# Substitutions in a Minibinder Against a DUF2795 Protein

The target was a DUF2795 domain-containing protein from Streptosporangiales.

Target sequence: MAQASFIEVQKFLSGVDYPASKEQLVQHAKSKGADKQAMEALEALPDQEYDGPNKVSQAVAKSS

Starting binder sequence: PSPAETFAAIFDRFARRLEALDSERAKKRAWDDFEDDMFDAYDDFKARGMTFGLDSMFTATLLGGHDYYTAVVERKRAANQ

Computed backbone of the complex, before any changes:
């Protein structure tokens, strides 16, 4: 099974108001209709404040 | 145009718009529109099979765009002190 790519995760996070918590990213992605793979990638992120898509990208790369 | 030229044009329009806007809400809308334009272009190039270096160019432009957006917002806030 392919994991959600960085770009697909960022698509489901479009419109987020940074800074954002992990929980806020998860809720935003859910509202955008993120699939199971994208949601699993987001749920695997460290519990921290994300000040932009750069921080999210770095965290996704470390968790994979 | 190439993916590189297309992404650069999208960023240029965004940067020009962002510099002209006064309110943080309007700047956020400019950012959201930039994101939408970037994803629309990305999806189009993917559908056309023009994938060489596409993910790297997209990622660099999107992340660089947010860095620029953040810097402009902070600069404008400092100017309003």
């Amino acid at each position: 099974m392919a994991q959600a790519s960085f770009i697909e995760v960022q698509k489901f996070l479009s419109g987020v108001d940074y800074p954002a918590s992990k929980e806020q990213l998860v809720q935003h992605a859910k509202s955008k209709g993120a699939d199971k793979q994208a949601m699993e990638a987001l749920e695997a992120l460290p519990d921290q404040e994300y000040d932009g898509p750069n921080k999210v990208s770095q965290a996704v790369a470390k968790s994979s | 145009p190439s993916p590189a030229e297309t992404f650069a044009a999208i960023f240029d329009r965004f940067a020009r718009r962002l510099e002209a806007l006064d309110s943080e809400r309007a700047k956020k809308r400019a950012w959201d529109d930039f994101e939408d334009d970037m994803f629309d272009a990305y999806d189009d190039f993917k559908a056309r099979g023009m994938t060489f270096g596409l993910d790297s160019m997209f990622t660099a432009t999107l992340l660089g765009g947010h860095d620029y957006y953040t810097a402009v917002v902070e600069r404008k806030r400092a100017a309003n002190q």

All structures and outcomes here were computed, so each ranking reflects a predicted interface and not a measured affinity.

## H66W

The substitution H66W, in helix 3 of the binder, gave a far higher predicted affinity than the starting design. His66 had rested against target Pro53 alone, whereas Trp66 also reached target Tyr18 and Gly52. The larger indole ring probably covered this patch more fully, since an aromatic ring, a proline and the exposed backbone of a glycine all suit a broad, flat partner.

Elsewhere, binder Glu35 gained a hydrogen bond to target Gln10, and binder Leu62 met target Phe6. This variant became the reference, the design on which further substitutions were made and against which they were judged.

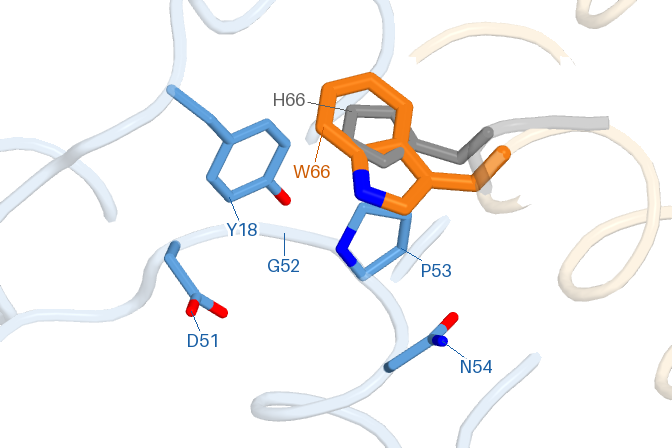
H66W, with the old side chain in gray, the new one in orange, and target Tyr18, Asp51, Gly52, Pro53 and Asn54 in blue. Each close-up shows one of several predicted models, with close polar atoms joined by dashes; only those that persist from model to model count as bonds in the text.

## F39L

With F39L in helix 2, the binder ranked far lower than the reference. Phe39 had lain against target Gln10 and Lys11, whose methylene groups offer a nonpolar surface to an aromatic ring. Leucine may have been too small to cover it, but the variant could not be placed reliably on the target, so its contacts were unknown. Phe39 was kept.

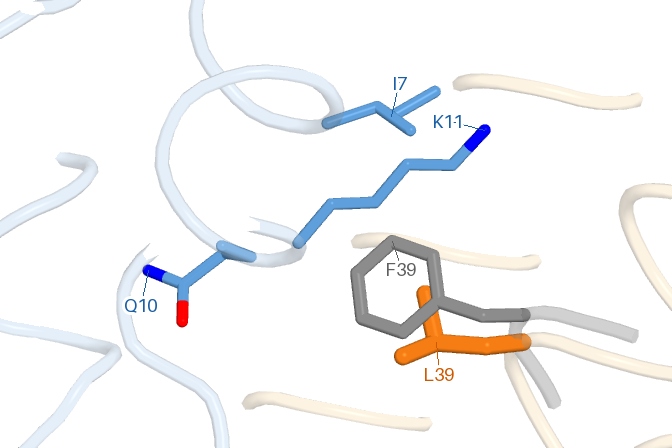
F39L, shown with target Ile7, Gln10 and Lys11.

## T6V+K27M

The pairing of T6V in helix 1 with K27M in helix 2 was superior by the score. Neither binder position had a persistent contact with the target before or after, so the contacts did not explain the gain. Both substitutions replaced a polar side chain with a nonpolar one and might have improved the binder's own packing, although neither could be credited separately. The variant, carrying Val6, Met27 and Trp66, became the new reference.

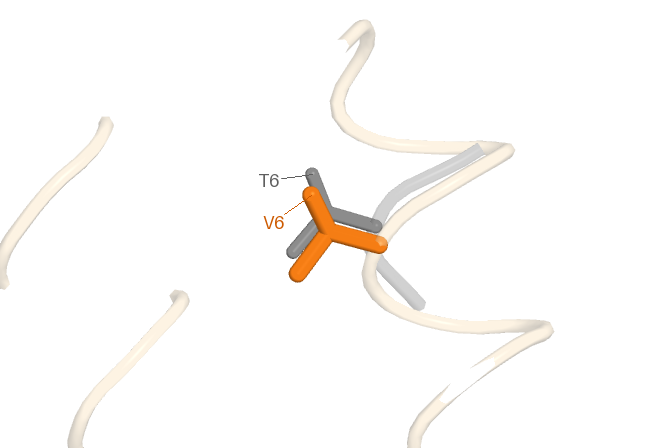
T6V, with no target residue near enough to be drawn.

## F39L+S56A

Predicted affinity was lower when F39L was combined with S56A in helix 3. Binder Leu39 still touched target Lys11 but lacked the contact that phenylalanine had made with Gln10. Binder position 56 made no lasting target contact as serine or alanine. The binder gained a hydrogen bond from Glu35 to the backbone of target Gly15 and a contact from Leu62 to target Gln10, but these apparently did not compensate. The reference was unchanged.

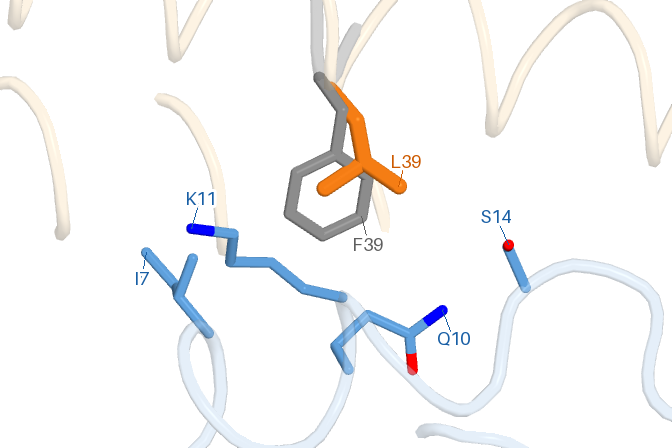
F39L beside target Ile7, Gln10, Lys11 and Ser14.

## F52D+L62F

A variant with F52D in a binder loop and L62F in helix 3 ranked far lower and was set aside. Leu62 had touched target Phe6, and Phe62 extended to target Gln10 and Pro53 as well. Binder Glu35 traded its hydrogen bond to target Gln10 for one to the Gly15 backbone.

Position 52 had no stable target contact in either form, though a charge in place of an aromatic ring could have disturbed the binder itself. This variant alone could not separate the two effects.

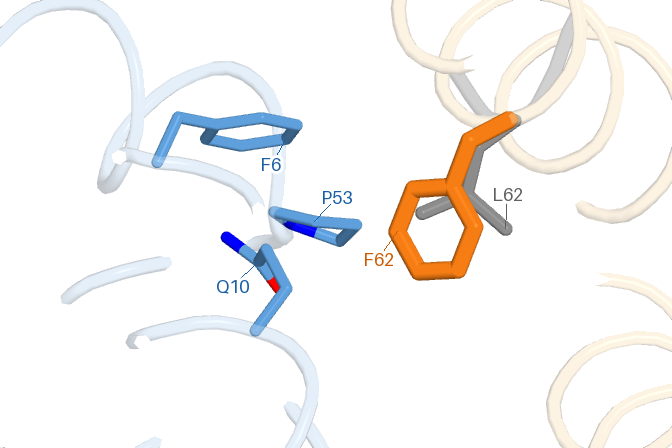
L62F with target Phe6, Gln10 and Pro53.

## F39L with Val6 and Met27 present

Made alone on the current reference, F39L was far inferior by the score and was again discarded. Binder Leu39 reached target Lys11 but not Gln10, while binder Leu62 met Gln10 and binder Glu35 bonded to the backbone of target Gly15. The repeated losses suggested that the phenyl ring was needed to span this stretch of target helix. The drop had been smaller with S56A present, a difference the contacts did not account for.

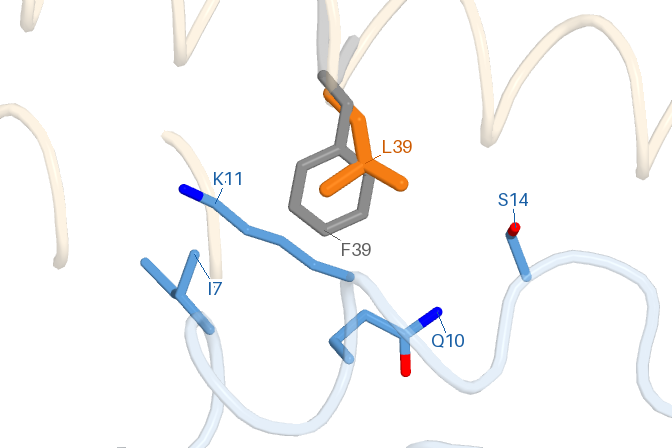
F39L and the neighboring target residues Ile7, Gln10, Lys11 and Ser14.

## L62F

On its own, L62F left predicted affinity far lower, so it did not need F52D to do harm. Binder Phe62 again touched target Phe6, Gln10 and Pro53, and binder Glu35 gained a hydrogen bond to the backbone of target Gly15. Wider contact thus did not mean a better fit. The rigid ring may have crowded a space that suited leucine, and Leu62 stayed.

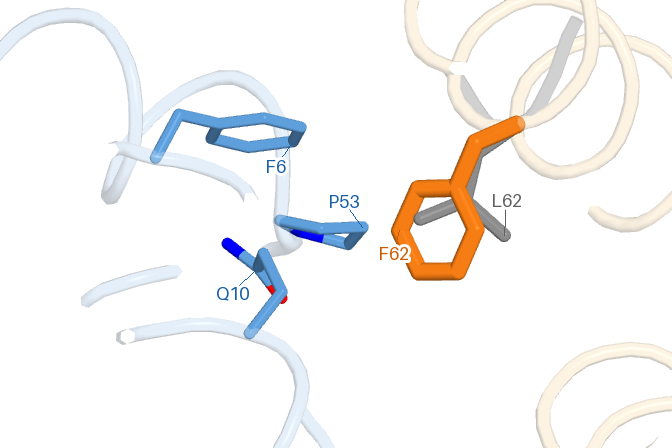
L62F among target Phe6, Gln10 and Pro53.

## L63H

The helix 3 substitution L63H ranked far lower than the reference. Binder Leu63 had sat against target Phe6, Pro53 and Asn54. His63 kept Phe6 and Asn54, adding a backbone hydrogen bond to Asn54 and a hydrogen bond to target Ser57, but it lost Pro53. Binder Trp66 also reached Asn54, and binder Glu35 bonded to the backbone of target Gly15.

Polar groups must shed water to pair at an interface, so the new bonds may have returned less than the lost nonpolar contact had provided. The substitution was not kept.

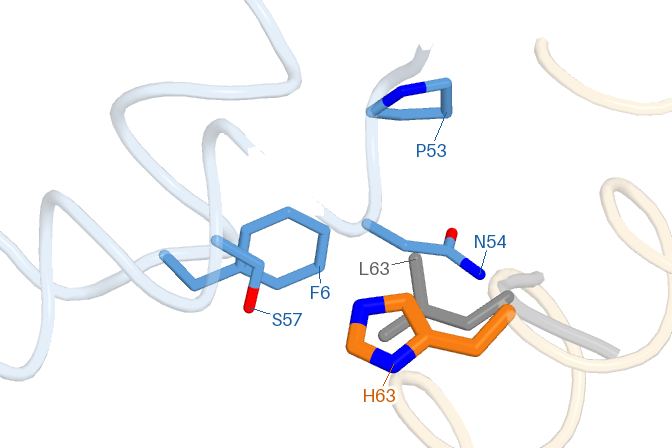
L63H with target Phe6, Pro53, Asn54 and Ser57.

## T59V

Predicted affinity fell far below that of the reference with T59V, also in helix 3. Binder Thr59 had contacted target Phe6, but the variant gave no dependable model of the complex. Valine has nearly the shape of threonine, with a methyl in place of the hydroxyl. The hydroxyl may therefore have mattered, although no hydrogen bond to the target was seen that would explain why. Thr59 was retained.

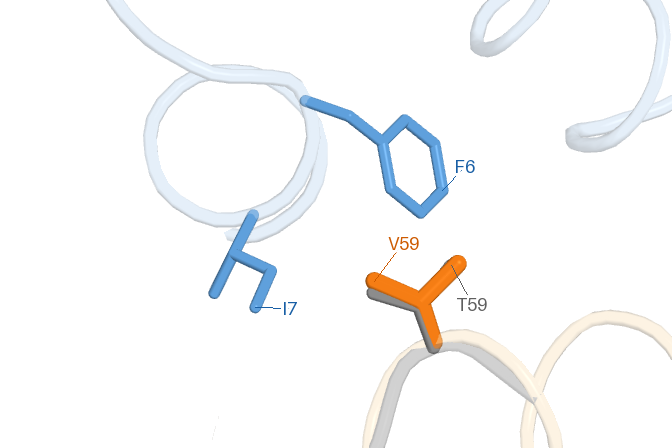
T59V laid onto the earlier design's pose, with target Phe6 and Ile7.

## D37N+T59V

Combining D37N in helix 2 with T59V also produced a far inferior variant by the score. Binder Asp37 had made no consistent target contact, while Thr59 had lain against target Phe6, and the placement of the new complex was again uncertain. Removing the charge at position 37 did not rescue T59V, and its own effect remained unknown. Neither substitution was carried forward.

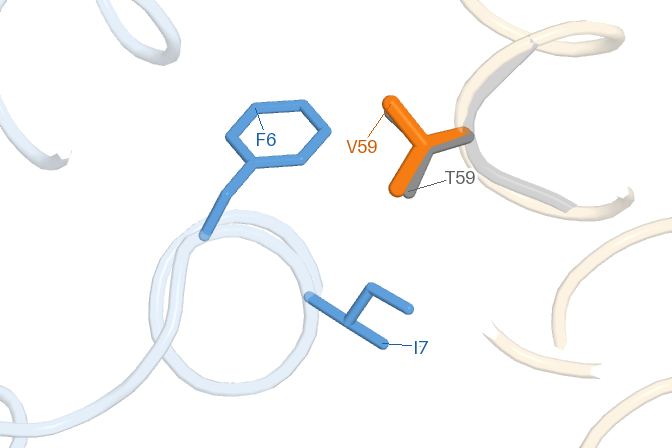
T59V near target Phe6 and Ile7, with the variant superimposed on the earlier design's pose.

## M27K+W66H

Restoring two starting residues through M27K+W66H made the binder rank far lower. His66 retained target Pro53 but gave up Tyr18 and Gly52, while binder position 27 still had no regular target partner. Binder Glu35 moved its hydrogen bond from target Gln10 to the Gly15 backbone, and binder Leu62 touched Gln10. The result agreed with the earlier benefit of tryptophan, although M27K may have shared in the loss. The reference stood.

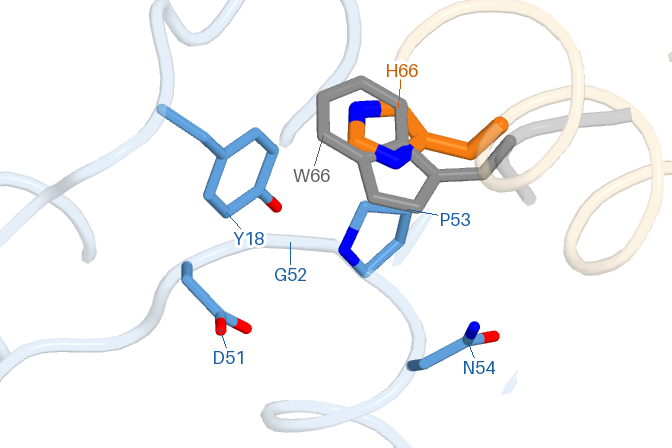
W66H with target Tyr18, Asp51, Gly52, Pro53 and Asn54.

## D43N+D55R

The variant bearing D43N in helix 2 and D55R in helix 3 had a far lower predicted affinity and was dropped. In the reference, binder Asp43 had only grazed target Lys11, and binder Asp55 had rested on target Ile7. No trustworthy arrangement emerged for the variant. The added positive charge may have been unfavorable near Lys11, or arginine too bulky beside Ile7, but neither substitution was tested alone.

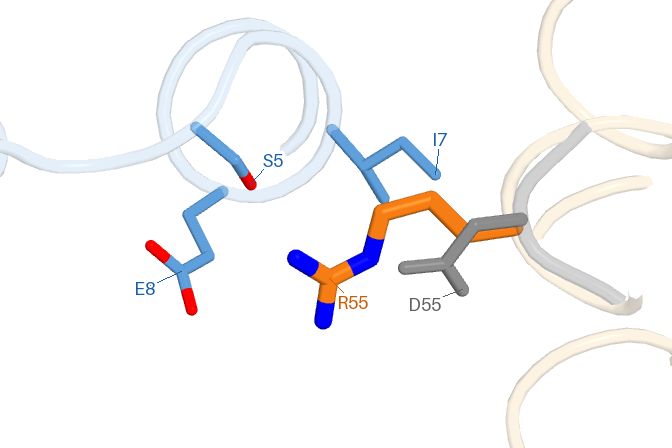
D55R laid onto the earlier design's pose, with target Ser5, Ile7 and Glu8.

## R16V

In helix 1, R16V proved far inferior by the score. Neither arginine nor valine engaged the target consistently, so the contacts offered no explanation. Valine branches close to the backbone and favors helices less than arginine does, which might have unsettled the binder's fold. Arg16 remained in the reference.

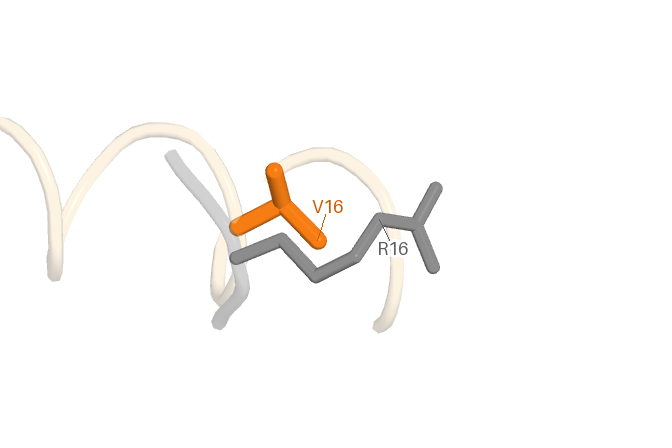
R16V, with no target residue close enough to appear.

## D32N

The binder ranked far lower with D32N in helix 2. Aspartate and asparagine both made only marginal contact with target Gly15, but binder Lys28 no longer lay closely against target Asp17. Asp32 sat about one helical turn from Lys28, and its charge may have helped to orient that lysine toward the target. The substitution was rejected.

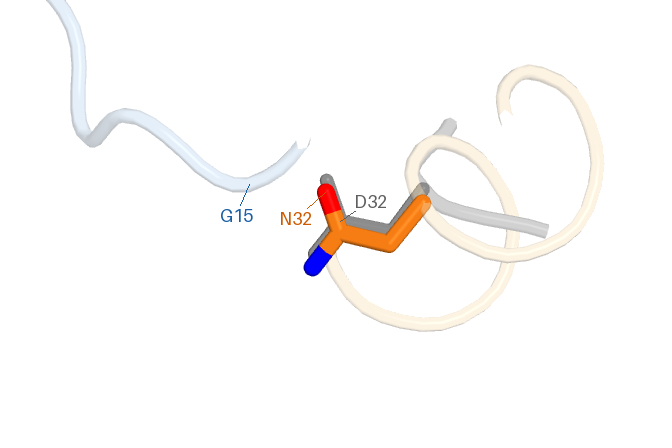
D32N beside target Gly15.

## E35L

E35L, further along helix 2, brought a far lower predicted affinity. Binder Glu35 had touched target Ser14 and formed a hydrogen bond to target Gln10. Leu35 preserved the Ser14 contact, but its hydrocarbon side chain could not make the bond, and a new contact between binder Leu62 and target Pro53 did not offset the change. This site appeared to favor a polar side chain, and Glu35 was kept.

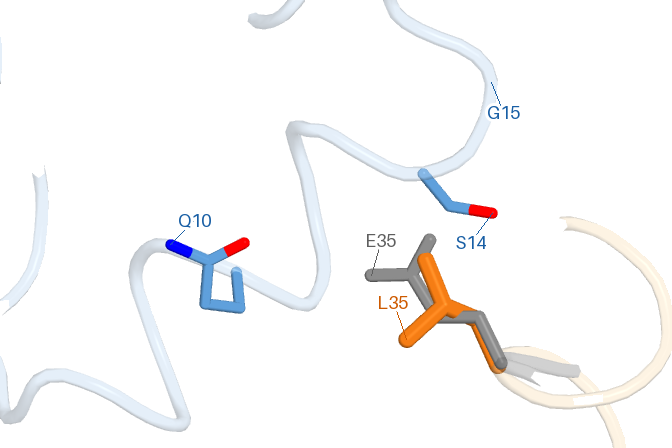
E35L with target Gln10, Ser14 and Gly15.

## K28Q+W66K

Together, K28Q in helix 2 and W66K in helix 3 ranked far lower. Binder Lys28 had lain along target Asp17, forming a salt bridge with it and a hydrogen bond to the Gly15 backbone. Binder Trp66 had covered target Tyr18, Gly52 and Pro53.

The variant's position on the target could not be established. Glutamine cannot form a salt bridge and lysine lacks a broad ring, so either substitution could have contributed. Neither was adopted.

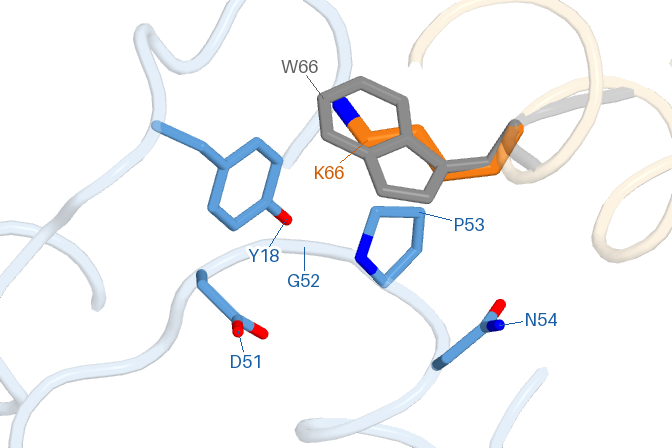
W66K superimposed on the earlier design's pose, with target Tyr18, Asp51, Gly52, Pro53 and Asn54.

## L63D

By the score, L63D was far inferior to the reference. Binder Asp63 lost leucine's contacts with target Phe6 and Pro53 and merely brushed Asn54. Binder Leu62 also parted from Phe6, and binder Glu35 switched its hydrogen bond from target Gln10 to the Gly15 backbone. A short, charged side chain was probably a poor match for this largely nonpolar patch, and the variant was discarded.

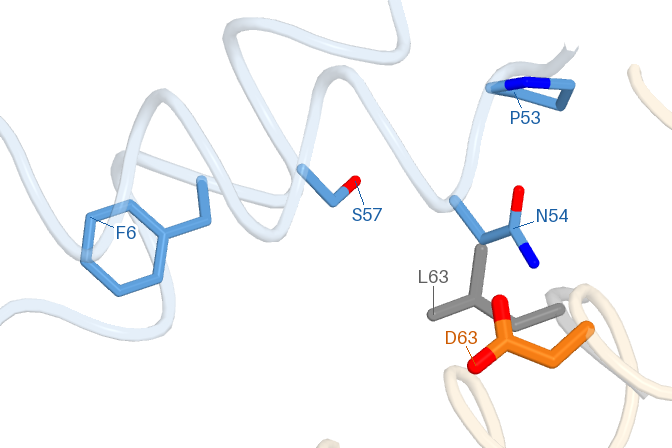
L63D near target Phe6, Pro53, Asn54 and Ser57.

## E35L+L63Q

Predicted affinity was far lower for E35L+L63Q. Binder Leu35 lacked the hydrogen bond to target Gln10 and scarcely reached Ser14. Binder Gln63 touched target Asn54 and made a backbone hydrogen bond to it, but lost Phe6 and Pro53. Binder Leu62 picked up Pro53, while binder Lys28 lost its close fit against target Asp17. Because E35L had already done badly alone, the cost of L63Q could not be judged. The pair was not retained.

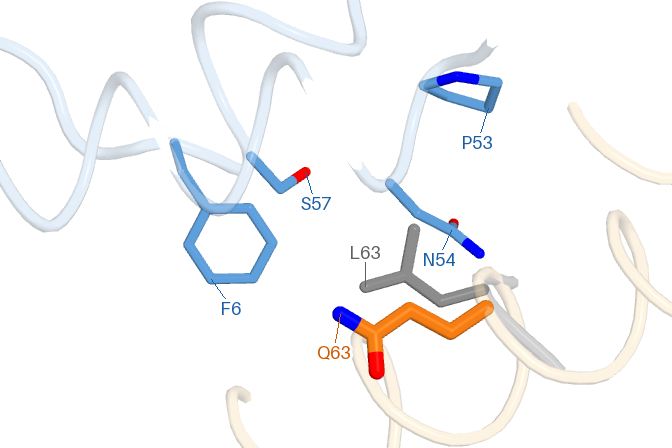
L63Q with target Phe6, Pro53, Asn54 and Ser57.

## L63F

The L63F variant ranked far lower, leaving the reference in place. Binder Phe63 contacted target Phe6, Asn54 and Ser57, but not Pro53. Binder Leu62 lost target Phe6, and binder Glu35 exchanged target Gln10 for the Gly15 backbone as its hydrogen-bond partner. Nonpolar character alone was evidently insufficient. Every replacement at position 63 had lost the Pro53 contact, which suggested that leucine's size and branched shape were what fitted.

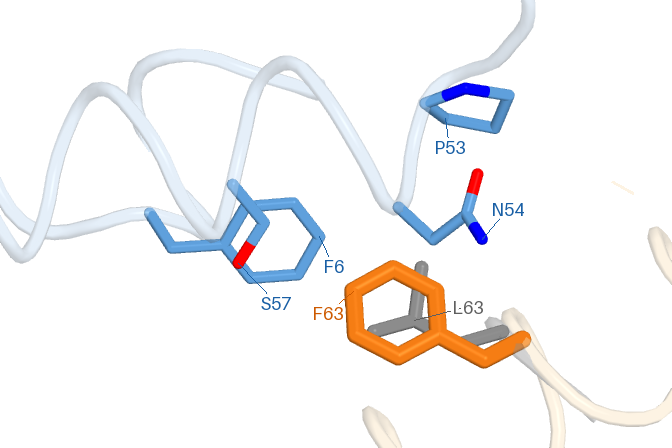
L63F beside target Phe6, Pro53, Asn54 and Ser57.

## T6V+K27M+H66W

The best design overall carried T6V+K27M+H66W. It ranked far higher than the starting binder, and its interface was predicted with confidence.

Final binder sequence: PSPAEVFAAIFDRFARRLEALDSERAMKRAWDDFEDDMFDAYDDFKARGMTFGLDSMFTATLLGGWDYYTAVVERKRAANQ

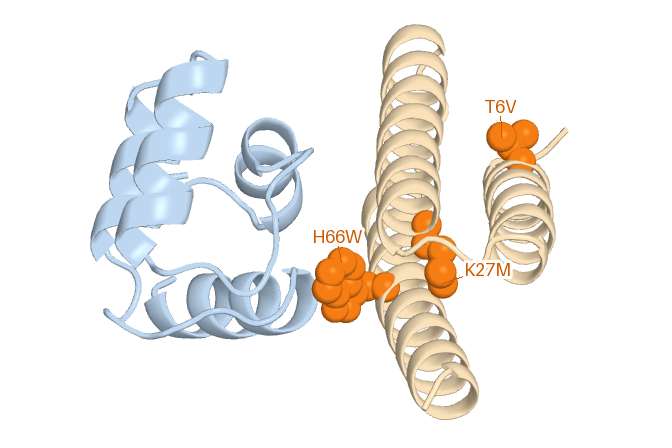
The whole final complex, with the target in pale blue, the binder in pale orange and the side chains changed by T6V+K27M+H66W as orange spheres.

## What the predictions favored

Binder helices 2 and 3 carried the interface. On helix 3, the predictions favored a broad aromatic side chain, tryptophan, at position 66 over target Tyr18, Gly52 and Pro53. Around target Phe6 they preferred Thr59, Leu62 and Leu63, the last also reaching target Pro53 and Asn54. On helix 2, they favored aromatic Phe39 across target Gln10 and Lys11, and Glu35 as a hydrogen-bond partner for Gln10.

Binder Lys28 supplied a positive charge opposite target Asp17, and binder Asp55 lay against target Ile7, but each was changed only alongside another residue. Binder Tyr42 and Phe58, also against Ile7, and binder Asp67, bonded to target Asn54, were never varied. Among binder positions with little or no target contact, the predictions favored keeping Arg16 and Asp32 and introducing Val6 and Met27 together.

The changes to avoid, by these predictions, were smaller side chains at positions 39 and 66, phenylalanine at 62 or 63, polar or charged residues at 63, and nonpolar replacements at 35 and 59. Added contacts accompanied a higher predicted affinity at position 66, whereas around target Phe6 the shape of a side chain appeared to matter more than its reach.